# Fitting a nanobody to a greasy, acidic patch on RsfS

This site on the ribosomal silencing factor RsfS from Nitrospirales posed an awkward chemical problem: aromatic and aliphatic side chains lay right beside carboxylates. Covering the greasy parts sheds water, but burying an acid without a partner costs energy, so a binder had to cope with both.

Target sequence: MNPRSKALEAAQAAIETKARDIVIFEVGELTTIADYMVICSAQSHRQVQAVMRHVENRLKNLKTLPQSIEGTEAAVWILMDYGDIMVHIFTNDIREYYGLDSVWGDAPSQVFENEPSTMAAGRTMG

Starting nanobody: QVQLQESGGGSVQAGGSLKLSCAASGRTSNILSTGWFRQAPGQDREFVATIMRGGGTLYADSVKGRFTISRDNAKNTGYLQMNSLKPEDTAVYYCAAGLLPYLTRVRYVDYWGQGTQVTVSS

Here is the predicted structure of the unmutated complex.
């Protein structure tokens, strides 16, 4: 699976577990560490771990395994290293504090949103 | 560009202590984590300790309880306090900095210092 597809699948998993502020940064022109950084937030340490497990399970079902996962005990900033992509899962306060989004602010990015069910109800009634 | 300069290396008897310093200069605003790696002759560079800008730390098992990593953000300087030193701690110690948390692998490191020698005599 190519790096962009891996990043999109990871973002989809984050959407499904109700992560917030989901962004993919295309960082390959700025660093050799990865081609894409997927960044998202969760409300609690438990939700951070749940997002991590769902990302892992979704990609595993697509025959994609991480090289390493860091930060799972404290679960305030989990890093999932897939080689060509990295997935960062934060609690809201830790993401704001470290400002990783600003580090990659010059990179092309794609924002994903968790849409509330009210939008689906409005569309189907119209 | 970020430059890292280590200091504080030297020779000490087993059981002694040393404190290493790493001064960072240049575009340091993007540095989220710093750390230390070491390399003994004929061996690969190995992880020692890492600290995130907000204070989270990790240590290699071989140094846990003996070494303490810290950071002075106002001075852009990191420190490694090394206590209860053993001959096995003899190595060149490298300061590391990066844009990722948990600088636990050489591949995660964006910037390296020149290295400082630590020698522990029995």
């Amino acid at each position: 699976m190519n790096p962009r597809s891996k990043a999109l699948e990871a973002a989809q998993a984050a959407i499904e577990t109700k992560a917030r502020d989901i962004v993919i940064f295309e960082v390959g022109e700025l660093t050799t560490i990865a081609d894409y950084m997927v960044i998202c937030s969760a409300q609690s340490h438990r939700q951070v771990q749940a997002v991590m497990r769902h990302v892992e399970n979704r990609l595993k079902n697509l025959k994609t395994l991480p090289q390493s996962i860091e930060g799972t005990e404290a679960a305030v900033w989990i890093l999932m290293d897939y080689g060509d992509i990295m997935v960062h899962i934060f609690t809201n306060d830790i993401r704001e504090y470290y400002g990783l989004d600003s580090v990659w602010g010059d990179a092309p990015s794609q924002v994903f949103e968790n849409e509330p069910s009210t939008m689906a109800a409005g569309r189907t009634m119209g | 560009q970020v430059q890292l300069q280590e200091s504080g290396g030297g020779s000490v008897q087993a059981g002694g202590s040393l404190k290493l310093s790493c001064a960072a200069s240049g575009r340091t605003s993007n540095i989220l984590s710093t750390g230390w790696f070491r390399q003994a002759p004929g061996q690969d560079r190995e992880f020692v300790a890492t600290i995130m800008r907000g204070g989270g730390t990790l240590y290699a098992d071989s140094v846990k309880g003996r070494f303490t990593i810290s950071r002075d953000n106002a001075k852009n300087t990191g420190y490694l306090q090394m206590n209860s030193l053993k001959p096995e701690d003899t190595a060149v110690y490298y300061c590391a900095a990066g844009l990722l948390p948990y600088l636990t692998r050489v591949r995660y490191v964006d910037y390296w210092g020149q290295g400082t020698q630590v020698t522990v005599s029995s």

All structures and outcomes here were computed predictions, with nothing measured. Numbering runs sequentially along each chain, without an antibody numbering scheme. Each round mutated the running best and was compared with it.

## Round 1: L100I

The binder's Leu100, in CDR3, rested against target Ile33 and Met86. Basically, L100I pushed predicted binding upward, and it became the running best.

Ile100 kept target Met86 and reached Met37 and His88, while binder Asp110 settled against target Ile33. Isoleucine is as greasy as leucine but branches closer to the backbone, a shape that probably suited these strand residues better.

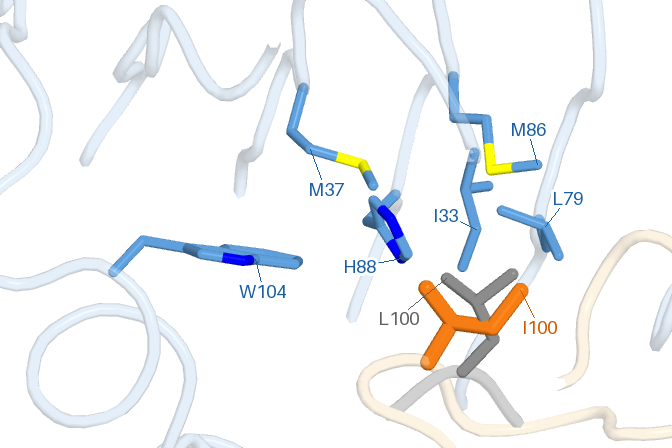
L100I near target Ile33, Met37, Met86 and His88, with the old side chain gray, the new one orange and target residues blue. Throughout, dashed lines are the polar contacts of just the one model drawn; the description keeps to bonds found in a majority of the models.

## Round 2: L32W

In CDR1, binder Leu32 touched target Trp77, Leu100 and Val103. As a variant of the running best, L32W was a weaker predicted binder, and it was dropped.

Trp32 lay against target Tyr98 and Leu100 but lost Trp77 and Val103. The rigid indole may have been too bulky to sit where leucine had.

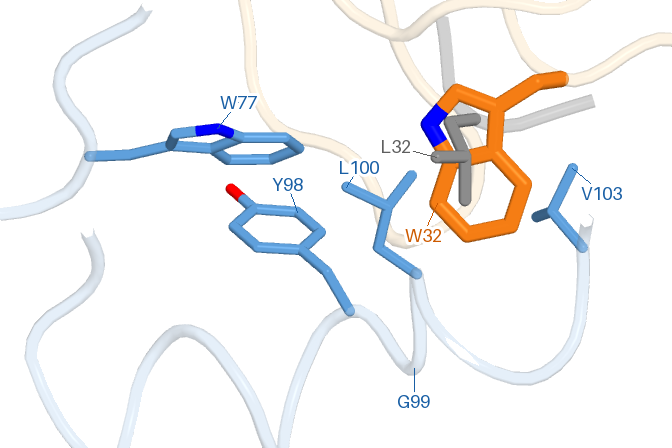
L32W with target Trp77, Tyr98, Leu100 and Val103.

## Round 3: D110L

Binder Asp110, in CDR3, hydrogen-bonded to target Thr31 and leaned on Ile33. Scored D110L. Verdict: a predicted loss, so aspartate stayed.

Leu110 still touched Ile33 but could not hydrogen-bond to Thr31. Extra grease apparently did not pay for losing that polar link to the target's loop.

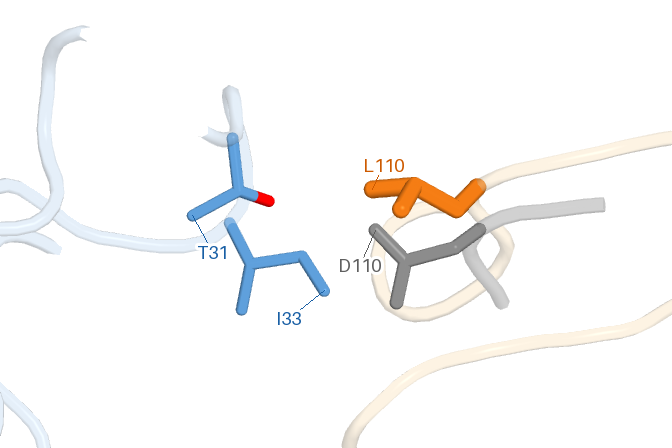
D110L beside target Thr31 and Ile33.

## Round 4: T104Y/Y108M

Both positions sat in CDR3. Binder Thr104 hydrogen-bonded to target Glu70, while binder Tyr108 bonded to Ser68 and Asp81 and covered Asp81 and Met86. The sequence containing T104Y/Y108M bound more loosely in the model and was set aside.

Tyr104 merely lay against Glu70, and Met108 touched target Leu79. Both positions lost their hydrogen bonds, and a new one from binder Arg105 to Ser68 evidently did not compensate. The blame could not be split between the mutations.

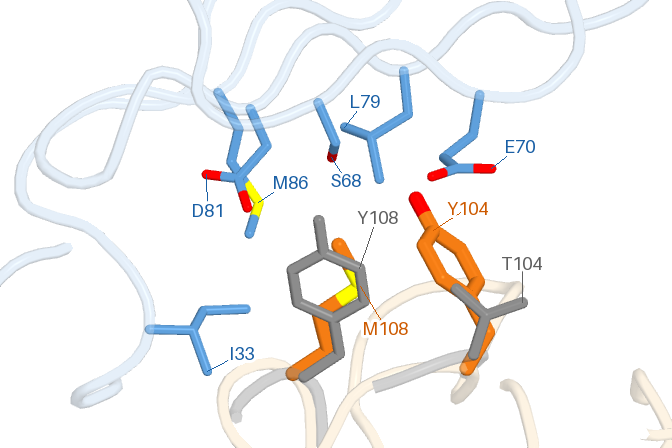
T104Y/Y108M among target Ser68, Glu70, Leu79, Asp81 and Met86.

## Round 5: R107Q

Binder Arg107, in CDR3, formed a salt bridge with target Asp81 and hydrogen-bonded to the backbone of Ile33. The R107Q change seemed to hurt predicted binding and was not kept.

Gln107 only grazed Ile33, which also lost its contact with binder Asp110. Being shorter and neutral, glutamine probably could not serve both the acid and the backbone.

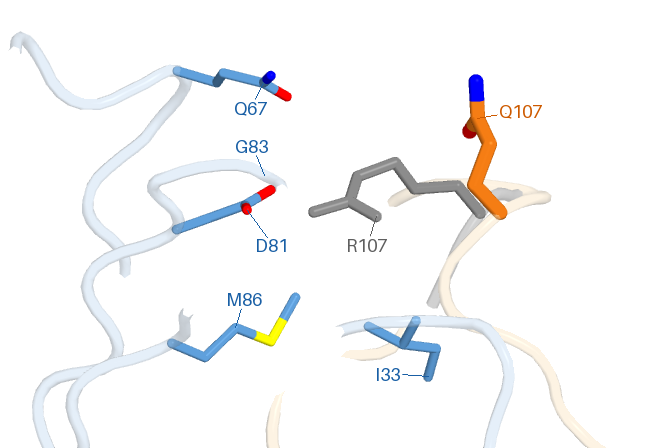
R107Q with target Ile33 and Asp81.

## Round 6: R107L

The same arginine, with its links to target Asp81 and Ile33, was changed to leucine. In the R107L variant, predicted recognition of the target was far poorer, so Arg107 remained.

No reliable pose emerged, leaving no new contacts to read. Leucine lacks even glutamine's hydrogen-bonding ability, which may explain the steeper drop.

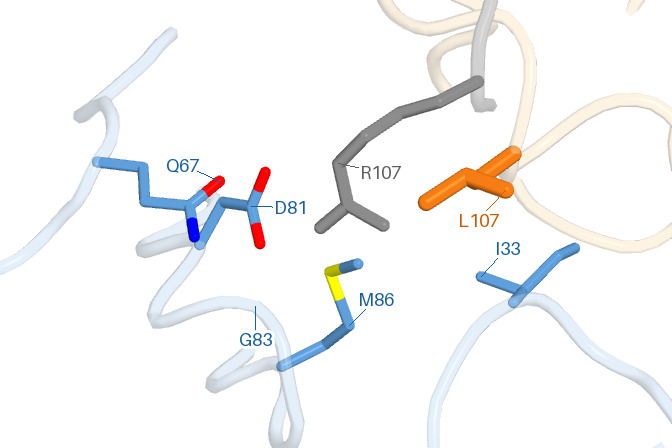
R107L and the region around target Ile33, Asp81 and Gly83.

## Round 7: M52E

Binder Met52, in CDR2, lay against target Trp77. Basically, M52E pushed modelled binding upward and joined L100I in the running best.

Glu52 hydrogen-bonded to target Tyr98 and packed against it, and binder Pro101 also reached that ring. Binder Ile100 lost target Met86, and binder Tyr102 lost Glu70 and its bond to the Trp77 backbone. A carboxylate is a good partner for a tyrosine hydroxyl, which plausibly made the trade worthwhile.

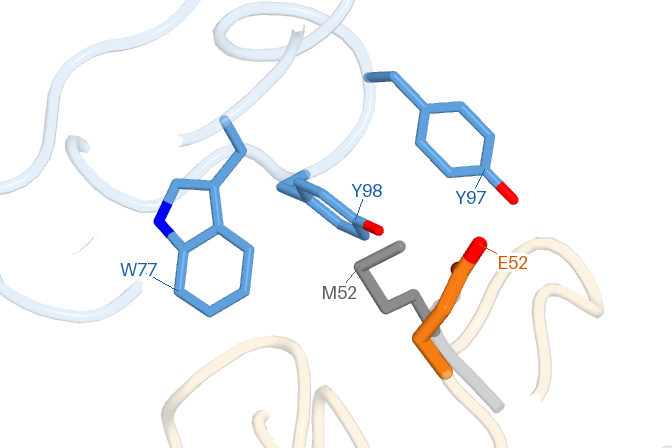
M52E near target Trp77, Tyr97 and Tyr98.

## Round 8: R107K

Binder Arg107 now bonded to the backbones of target Ile33 and Gly83, besides pairing with Asp81. As a variant of the running best, R107K was computed to be a weaker binder and was discarded.

Lys107 retained the salt bridge and the Gly83 bond but missed Ile33. Charge alone therefore seemed insufficient, as arginine's broad guanidinium can reach more partners at once.

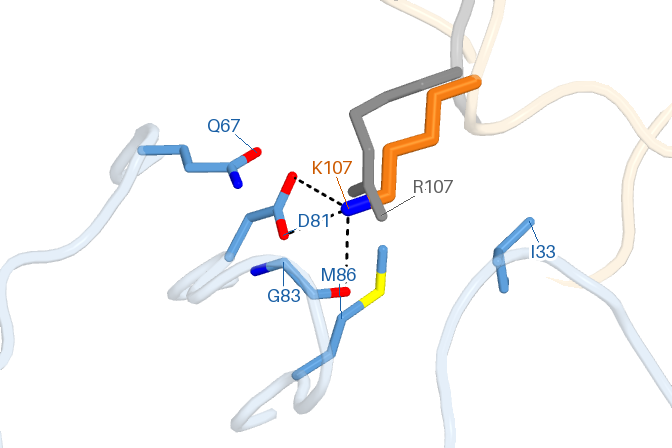
R107K with target Ile33, Asp81 and Gly83.

## Round 9: L99N

Binder Leu99, in CDR3, nestled against target Trp104. Scored L99N. Verdict: a loss in predicted binding, so leucine stayed.

Asn99 touched target Val103 instead, and several other contacts shuffled, with binder Glu52 no longer packing on Tyr98. A small polar amide was probably poor cover for this hydrophobic helical surface.

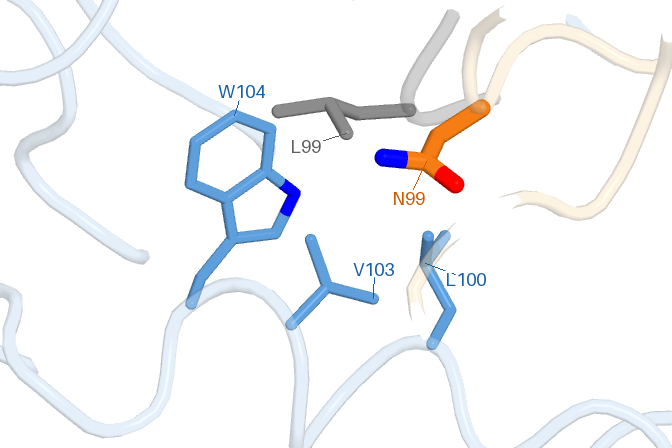
L99N beside target Leu100, Val103 and Trp104.

## Round 10: G54P

In CDR2, binder Gly54 made a backbone hydrogen bond to target Tyr97. The sequence containing G54P was predicted to bind about as tightly as before, and the running best kept glycine.

Pro54 lay against target Tyr97 and Tyr98, but the backbone bond disappeared, as did bonds from binder Arg53 and Thr104. New ring packing may have roughly offset those losses.

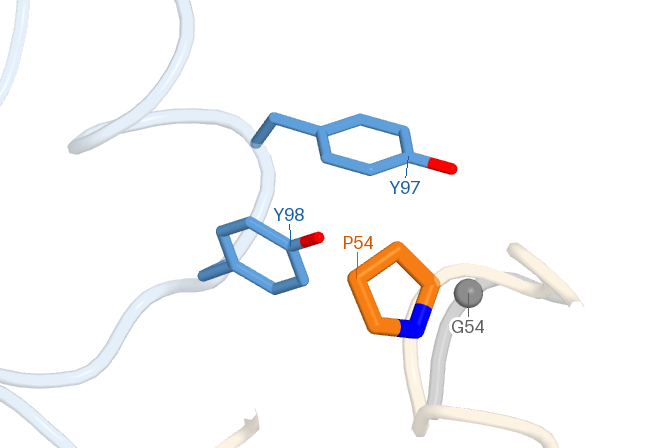
G54P near target Tyr97 and Tyr98, with the old binder laid onto the new pose.

## Round 11: L99D

Binder Leu99, still against target Trp104, was changed to aspartate. The L99D change seemed to hurt predicted binding badly and was rejected.

The model found no convincing placement for this variant. Burying a charge on a greasy patch generally costs more than burying an amide, consistent with the milder result for asparagine.

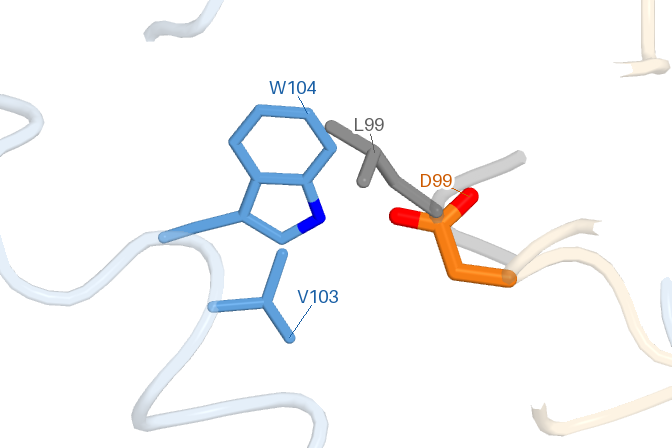
L99D with target Val103 and Trp104.

## Round 12: Y108R

Binder Tyr108 hydrogen-bonded to target Ser68, Glu70 and Asp81 and covered Leu79, Asp81 and Met86. In the Y108R variant, modelled recognition was far poorer, so tyrosine stayed.

Arg108 looked attractive, bonding to Ser68 and forming salt bridges with both acids, but the ring's packing was gone. As with methionine in round 4, the replacement did only part of tyrosine's job. This spot probably needed a polar group and a flat hydrophobic face together.

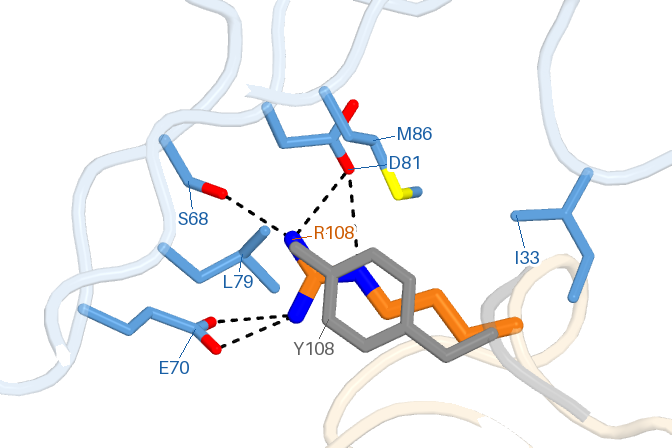
Y108R among target Ser68, Glu70, Leu79, Asp81 and Met86.

## Round 13: N30Y/P101S

Binder Asn30, in CDR1, just brushed target Val103, while binder Pro101, in CDR3, sat against Trp77 and Tyr98. Basically, N30Y/P101S pushed predicted binding sharply downward, and neither mutation was kept.

There was no trustworthy pose to inspect. Serine may have loosened the loop and uncovered the aromatics, or tyrosine may have fitted badly, but neither mutation was tested alone.

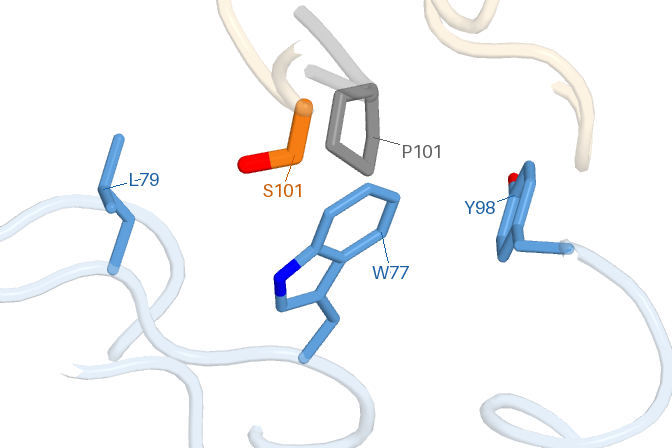
The P101S mutation with target Trp77, Leu79 and Tyr98.

## Round 14: N30R

Binder Asn30, with its faint touch on target Val103, was next changed on its own. As a variant of the running best, N30R was a stronger predicted binder, and it was carried forward.

Arg30 lay along target Leu30 and formed a salt bridge with Asp106. Elsewhere, binder Glu52 gained a bond to target Tyr97, while binder Tyr108 lost its bond to Asp81. Arginine's length probably let a nearly idle position reach an unused acid.

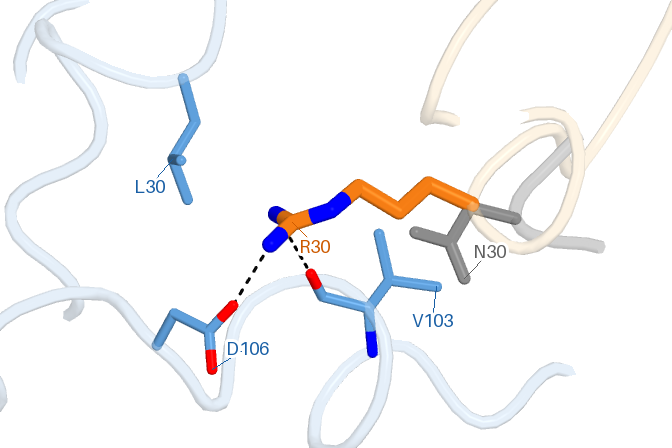
N30R with target Leu30, Val103 and Asp106.

## Round 15: L32M

Binder Leu32 now touched target Leu100 and Val103. Scored L32M. Verdict: about neutral for predicted binding, so the running best did not change.

Met32 kept Val103 and traded target Leu100 for Tyr98. Binder Arg30 packed against Val103, while binder Pro101 lost target Leu100. Unlike tryptophan, flexible methionine seemed able to make an even exchange.

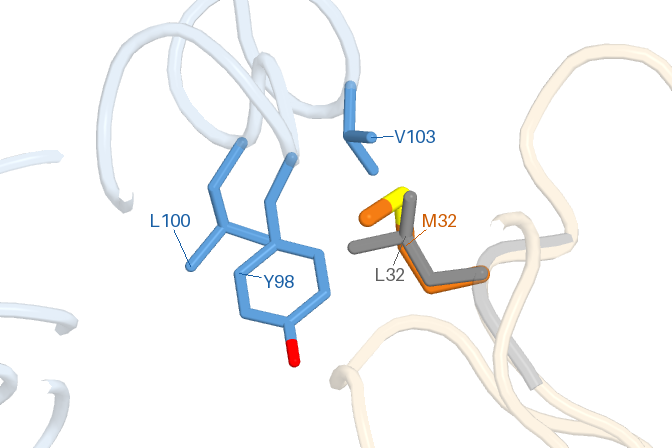
L32M beside target Tyr98, Leu100 and Val103.

## Round 16: Y102L

Binder Tyr102, in CDR3, rested on target Trp77. The sequence containing Y102L bound with essentially unchanged tightness in the model and did not replace the running best.

Leu102 kept Trp77 and also touched target Glu70. Hydrophobic contact apparently sufficed here, without a ring or hydroxyl.

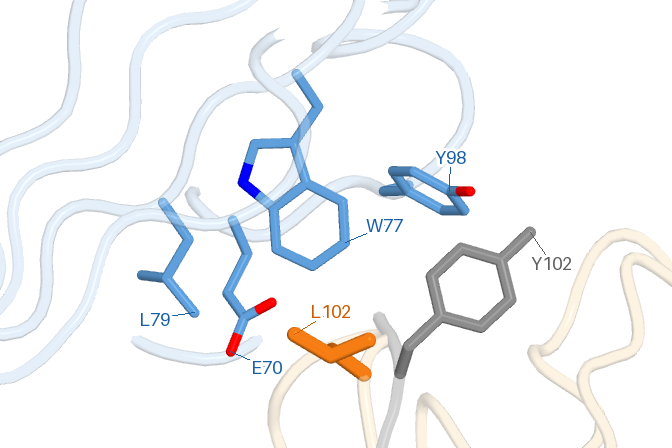
Y102L near target Glu70, Trp77, Leu79 and Tyr98.

## Round 17: L32M/Y102L

This round changed both binder Leu32, against target Leu100 and Val103, and binder Tyr102, against Trp77. The L32M/Y102L change seemed to help predicted binding, and both mutations were kept.

Met32 touched target Tyr98 and Val103, and Leu102 touched Glu70 and Trp77, just as they had separately. The contacts did not explain the gain, though two individually imperceptible benefits may have added up.

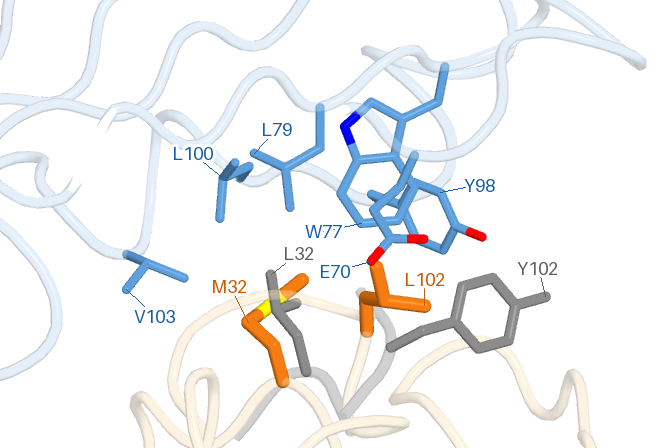
L32M/Y102L with target Glu70, Trp77, Tyr98, Leu100 and Val103.

## The resulting design

The overall best carried N30R/L32M/M52E/L100I/Y102L. It had a confidently modelled interface and was predicted to bind far better than the start.

Final sequence: QVQLQESGGGSVQAGGSLKLSCAASGRTSRIMSTGWFRQAPGQDREFVATIERGGGTLYADSVKGRFTISRDNAKNTGYLQMNSLKPEDTAVYYCAAGLIPLLTRVRYVDYWGQGTQVTVSS

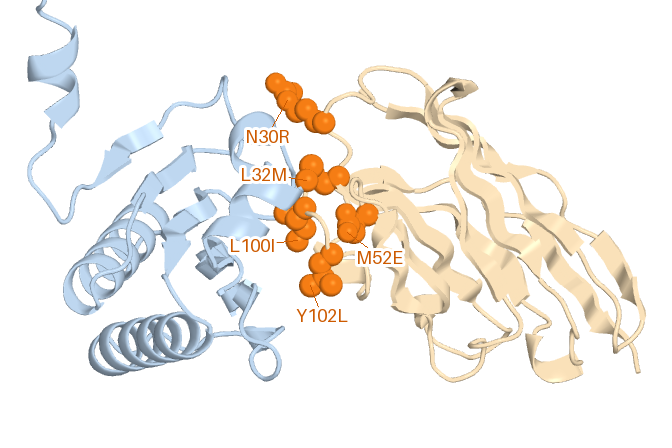
The whole final complex, with the target pale blue, the binder pale orange and side chains differing from the start as orange spheres.

## What this target wants from a binder

The predictions favored a CDR3 that matched greasy and polar groups position by position. Binder Leu99 covered target Trp104, Ile100 fitted against Ile33 and Met37, and Pro101 lay on Trp77 and Tyr98. On the polar side, binder Arg107 tied target Asp81 to the Ile33 and Gly83 backbones, and Asp110 bonded to the Thr31 loop. Binder Tyr108 did both jobs, bonding to target Glu70 while covering Leu79 and Met86.

Around that core, the predictions favored a long cation at binder position 30 for target Asp106, and glutamate at 52 beside Tyr98, although its hydrogen bonds were absent from the final model. Methionine at 32 and leucine at 102 helped only as a pair, and position 54 tolerated glycine or proline.

They disfavored small polar or acidic residues at binder position 99, tryptophan at 32, leucine at 110, and every replacement tried for Arg107. They also argued against giving up Tyr108's ring, even for new salt bridges.